Target sequence, a Nudix hydrolase domain-containing protein from Candidatus Falkowbacteria: MKENLTKVAFVYLQKDNKVLLLQEGGQLALGLWCVPGGHVDEGESFEQAAIRETVEESGYQVSLEKIIYQSLISNTEYKGGPRDTKEVELVIFKGVIIGGELKIDDQALDLKWFTKEEATKLPLRWGLLKNLILNN

Starting binder sequence, a nanobody of 115 residues: QVQLVESGGGLVQAGGSLRLSCAASGFTSDIDVLAWYRQAPGKEREWVAAIVVRPDPTKYADSVKGRFTISRDNAKNTVYLQMNSLKPEDTAVYYCYVVEDEPYWGQGTQVTVSA

The predicted pose of the binder on its target:
Amino acid sequence: MKENLTKVAFVYLQKDNKVLLLQEGGQLALGLWCVPGGHVDEGESFEQAAIRETVEESGYQVSLEKIIYQSLISNTEYKGGPRDTKEVELVIFKGVIIGGELKIDDQALDLKWFTKEEATKLPLRWGLLKNLILNN
Amino acid sequence: QVQLVESGGGLVQAGGSLRLSCAASGFTSDIDVLAWYRQAPGKEREWVAAIVVRPDPTKYADSVKGRFTISRDNAKNTVYLQMNSLKPEDTAVYYCYVVEDEPYWGQGTQVTVSA
Repeated sequence: MKENLTKVAFVYLQKDNKVLLLQEGGQLALGLWCVPGGHVDEGESFEQAAIRETVEESGYQVSLEKIIYQSLISNTEYKGGPRDTKEVELVIFKGVIIGGELKIDDQALDLKWFTKEEATKLPLRWGLLKNLILNN
Repeated sequence: QVQLVESGGGLVQAGGSLRLSCAASGFTSDIDVLAWYRQAPGKEREWVAAIVVRPDPTKYADSVKGRFTISRDNAKNTVYLQMNSLKPEDTAVYYCYVVEDEPYWGQGTQVTVSA
């Protein structure tokens, strides 16, 4: 059970009624748009991973307000990679920018602020993101 | 229905060249992300070349830079992968990949590079 579970942490950032999204450039979900985030490293909490990944991928330092999504999803829904990962524990936090400057990671294709209307028309990595964007 | 049909695979000696084609049909909007992936036996699928619509849109994996060229013929809705200086390590099934509202995959074409 533990060997087939991957933990991931992401951050939803909203400013001036816009949402921050990155366009995936790596092996996972190439060309699809997602919030910043990634795998929880060994010895790391979900919160620590969410903050770390957001700085790495967006340049922004963040504090976390609350969890706005938490579920077990299949690796297929996650668009994660190797077949031997069966389930992914996905946690998405709502965050607040407390420092830093927008800076695209070398691995991403793009990093932009979108209005909610714009964001829901994008090819989003996960179907759940559309509802998340509309409801927050 | 969205369809991606790859062709141009085959057997080639190391140092040789092949040109893969992917004919795309059934899309209802412009296609802004196109790529080629490959999957070698016992390995995970990996992308090797991509077109993303921006001022300088092409990207390549390090393992193929300078040897492979991705290109697009918008009039024919066809994407190409020109593969030069092929190595045995390039042996794989090659898949066309297109993003519209979601990702779409072709069925794959085999490329085999003999030593």

The site combines strand and loop residues of the target, chiefly the stretch from G25 to L32, together with L109 and P123. Target L30 meets binder Y37, W47 and Y97, while target L109 lies against V52, R54 and K59 of the binder's CDR2. Numbering is sequential along each chain and follows no antibody scheme.

All structures and effects on binding are computed predictions, not measurements. Each design is compared with its parent, the best binder up to that point.

The first design replaces V with P at position 33, in CDR1, where the valine rests against target G31. Predicted binding is greatly weakened relative to the parent. No reliable pose emerges, so new contacts cannot be assigned. Proline restricts the backbone and lacks an amide hydrogen, which may distort the loop.

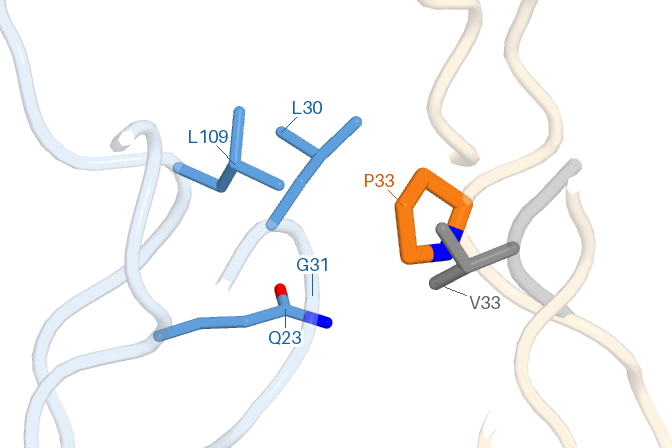
V to P at position 33 near target L30 and G31, with the old side chain gray, the new one orange and target residues blue. Here and below, any dashes link polar atoms that lie close in one sampled model; only those that persist from model to model count as bonds in the text.

Replacing V with D at position 33 puts a carboxylate in place of the nonpolar group touching target G31. Predicted affinity for this variant goes down sharply. The complex is too uncertain to interpret, but burying a charge without a partner would plausibly be costly.

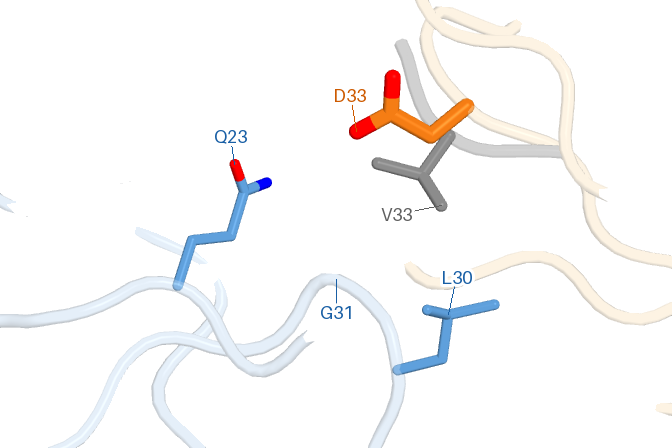
V to D at position 33, laid onto the parent's pose, with target Q23, L30 and G31.

In CDR3, Y to N at position 97 removes a tyrosine that lies against target L30 and hydrogen bonds to its backbone. Computed scoring against the target places the design far below the parent. Its binding geometry is unresolved. Asparagine can form hydrogen bonds, but is probably too short to substitute for the tyrosine.

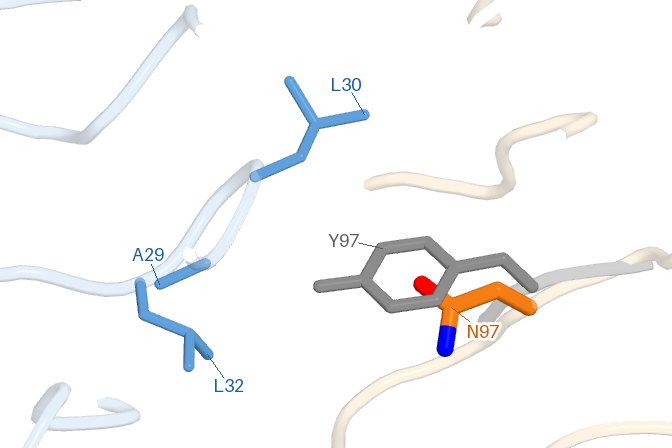
Y to N at position 97, laid onto the parent's pose, with target A29, L30 and L32.

The replacement of Y with F at position 97 keeps the ring that meets target L30 and deletes only the hydroxyl. Introduced into the binder, it gives a predicted affinity that is severely compromised. No dependable pose is found. The result suggests that ring packing alone is insufficient, and that the hydrogen bond to the target backbone matters.

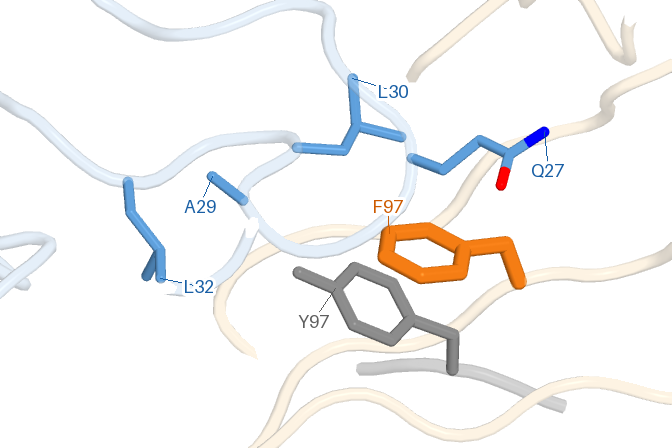
Y to F at position 97, with target Q27, A29, L30 and L32.

Changing V to A at position 33 trims the side chain that contacts target G31. Binding is predicted to be much weaker than the parent's, and the binder cannot be placed with confidence. Since alanine adds neither charge nor backbone constraint, lost nonpolar bulk is a likely cause.

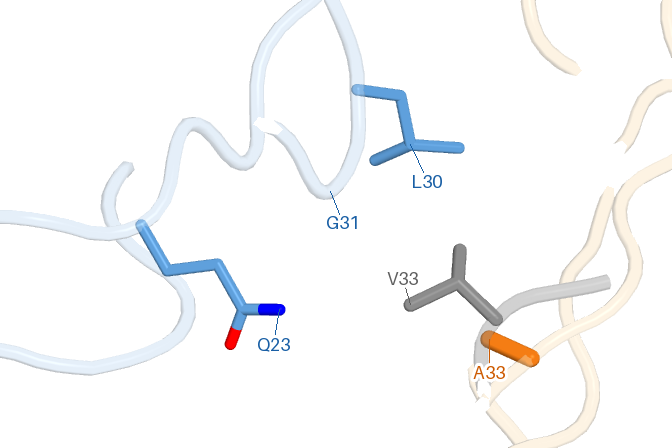
V to A at position 33, laid onto the parent's pose, with target Q23, L30 and G31.

With Y to M at position 97, a flexible hydrophobic chain replaces the ring and hydroxyl that engage target L30. The prediction places this design well below the parent, without a trustworthy pose. Methionine presumably reproduces neither the flat packing surface nor the hydrogen bond.

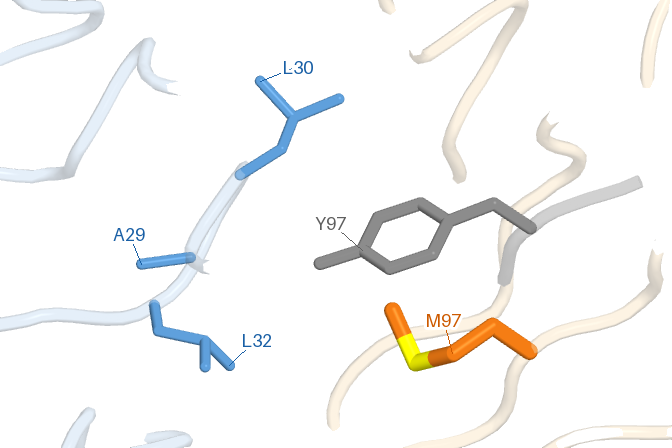
Y to M at position 97, with target A29, L30 and L32.

In CDR2, P to S at position 55 alters a residue that has no persistent contact with the target. The replacement gives a modelled affinity that is improved, and this design becomes the parent. Binder S55 only grazes target L109 and D110, while binder V99 loses its contact with target L32. These contacts hardly explain the gain; removing the proline may let the loop settle more comfortably.

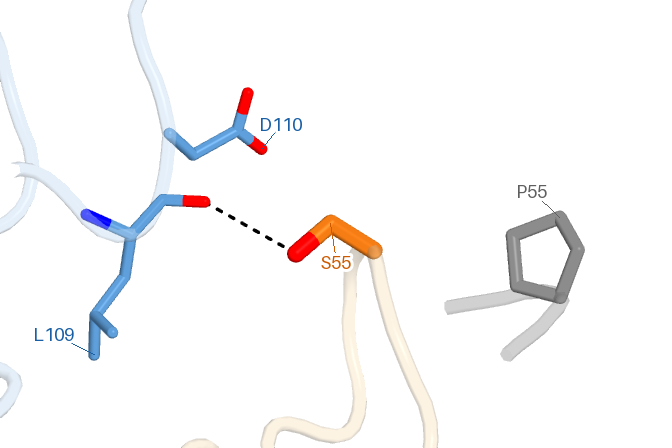
P to S at position 55, with the previous binder laid onto the new pose beside target L109 and D110.

On the parent carrying S55, Y to A at position 97 reduces the side chain holding target L30 to a methyl group. Predicted affinity falls steeply, and no credible arrangement of the complex is obtained. The likely cost is the loss of both packing and hydrogen bonding.

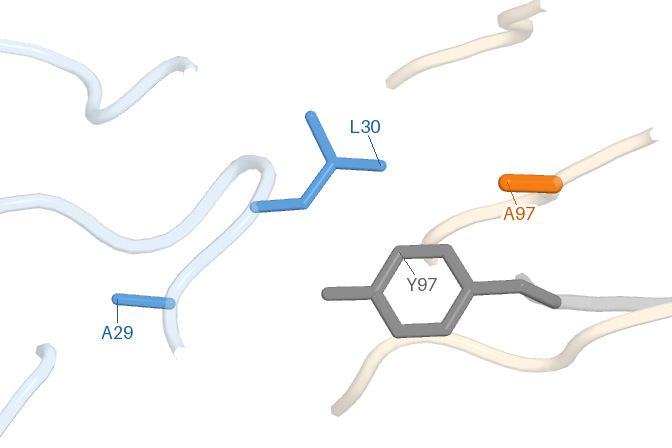
Y to A at position 97, with target A29 and L30.

Another design pairs Y to F at position 97 with P to T at position 103. In the parent, these CDR3 residues contact target L30 and L32, respectively. Modelled binding is greatly weakened, and the pose is uncertain. F97 alone produces a large drop in the starting binder, so the missing hydroxyl could suffice here; the effect of T103 cannot be separated.

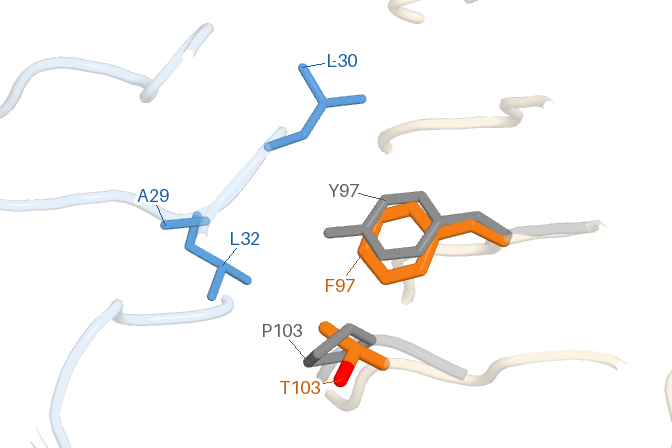
Y to F at position 97 and P to T at position 103, laid onto the parent's pose, with target L30 and L32.

In CDR1, D to H at position 32 exchanges an acidic residue lying against target P123 for an imidazole. Predicted affinity stays about the same, and the parent is retained. Histidine also touches target P123, which suggests that this contact does not require a negative charge.

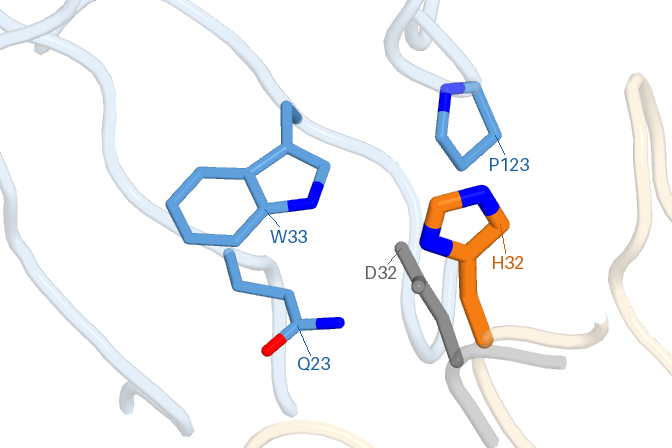
D to H at position 32, with target Q23, W33 and P123.

The replacement of P with R at position 57 changes another CDR2 proline that makes no stable target contact. Computed scoring places the design above the parent, and R57 is carried forward with S55. The arginine hydrogen bonds to the backbone of target L109. Elsewhere, binder K59 gains hydrogen bonds to the backbone of target D106 and A108, and binder D32 gains one to target Q23. The benefit may thus combine a direct bond with a wider adjustment of the interface.

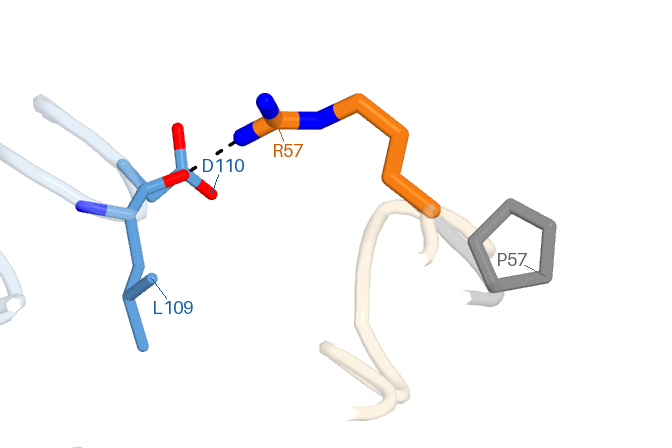
P to R at position 57, with target L109 and D110.

The next design combines V to Y at position 33 with A to E at position 35. The valine sits against target G31, and the alanine just brushes target L30. Together, the replacements give an expected affinity that is heavily compromised, with no reliable pose. The large ring may crowd the interface, or the glutamate may bring charge too near the leucine, but neither is tested alone.

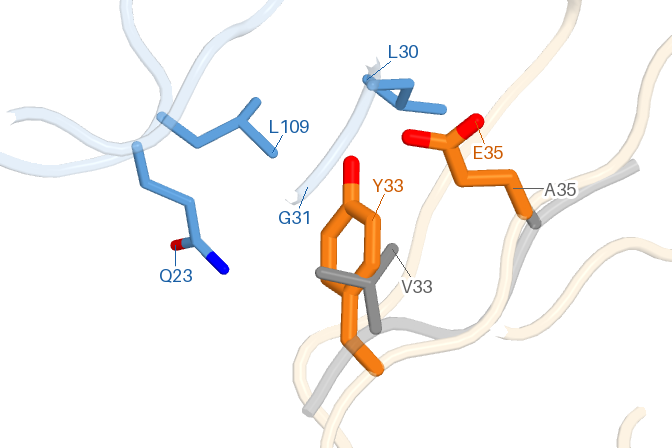
V to Y at position 33 and A to E at position 35, laid onto the parent's pose, with target L30 and G31.

Replacing A with D at position 50 adds a charge at a CDR2 residue with no consistent target contact. Predicted binding is weakened relative to the parent. The aspartate lies against target L30, binder V33 shifts from target G31 to L30, and binder R54 gains a hydrogen bond to target Q23. Hydrogen bonds are lost between binder D32 and target W33, and between binder W47 and the backbone of target G25. A carboxylate probably suits the leucine poorly and unsettles its neighbours.

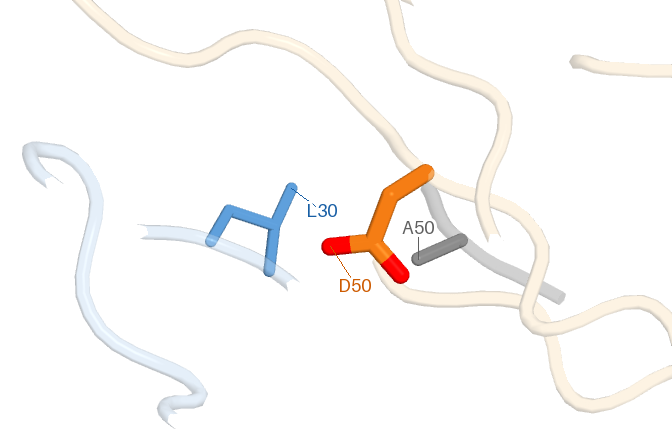
A to D at position 50, with target L30.

With Y in place of D at position 32, the binder gives up an aspartate that, in the current parent, hydrogen bonds to target Q23 and W33 and touches P123. Predicted affinity is essentially unchanged, and the replacement is not kept. The tyrosine rests on target L122 and P123, while binder V33 and V99 gain contacts with target L30 and G31, respectively. Added packing appears to offset the lost hydrogen bonds.

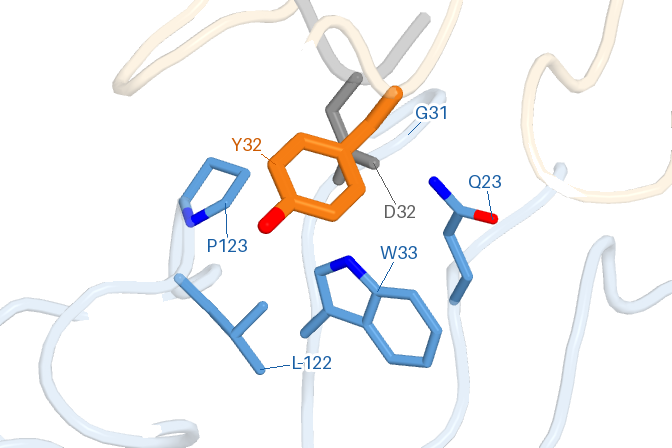
D to Y at position 32, with target Q23, W33, L122 and P123.

A further design joins D to H at position 32 with V to L at position 33. The aspartate engages target Q23, W33 and P123, and the valine meets target G31. The prediction places the pair above the parent, and both are kept. Binder H32 retains the P123 contact and hydrogen bonds to target Q23 through its own backbone, while L33 spans target L30 and G31. Binder R54 and V99 gain contacts with target K112 and G31, respectively, although the bond to target W33 and that from binder K59 to target D106 disappear. Fuller packing by leucine is a plausible cause, since H32 alone is neutral in an earlier parent, but no design isolates L33.

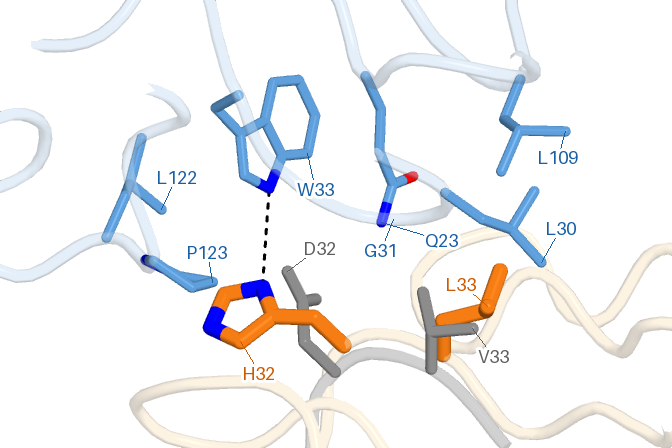
D to H at position 32 and V to L at position 33, with target Q23, L30, G31, W33 and P123.

The best design overall carries H32, L33, S55 and R57, and is predicted to bind far better than the starting nanobody, with a confidently modelled interface.

Its sequence is: QVQLVESGGGLVQAGGSLRLSCAASGFTSDIHLLAWYRQAPGKEREWVAAIVVRSDRTKYADSVKGRFTISRDNAKNTVYLQMNSLKPEDTAVYYCYVVEDEPYWGQGTQVTVSA

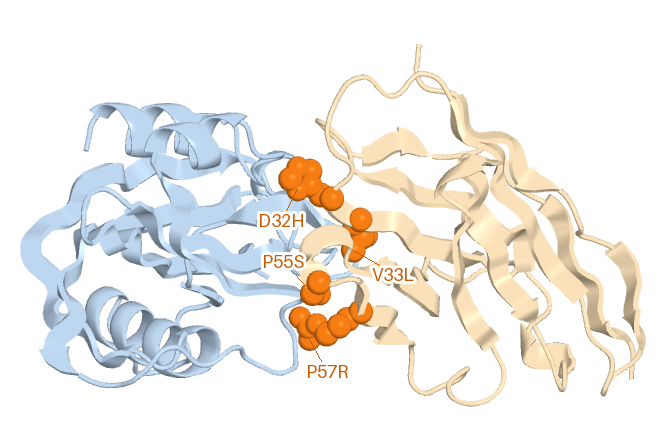
The final complex, with the target pale blue, the binder pale orange and side chains that differ from the start as orange spheres.

The predictions favor a binder that surrounds target L30 with aromatic and aliphatic side chains while bonding to the nearby backbone. Position 97 calls for tyrosine, as N, F, M and A all fare far worse. Position 33 favors a medium, branched hydrophobic residue, either valine or, alongside H32, leucine. Binder Y37 and W47 complete this patch, with V99 and P103 nearby and E44 forming a salt bridge to target R83, although none of these is varied alone.

Around target L109, the favored CDR2 has serine at position 55 and arginine at position 57 instead of prolines. Binder V52 and K59 cover the leucine, R57 and K59 bond to the target backbone, and R54 pairs with target D110 despite the like charge of target K112 close by. Position 32, beside target P123, is permissive and accepts D, H or Y. The predictions argue against losing the hydroxyl of Y97, placing P, D or A at position 33, combining Y33 with E35, or introducing an acid at position 50 next to target L30.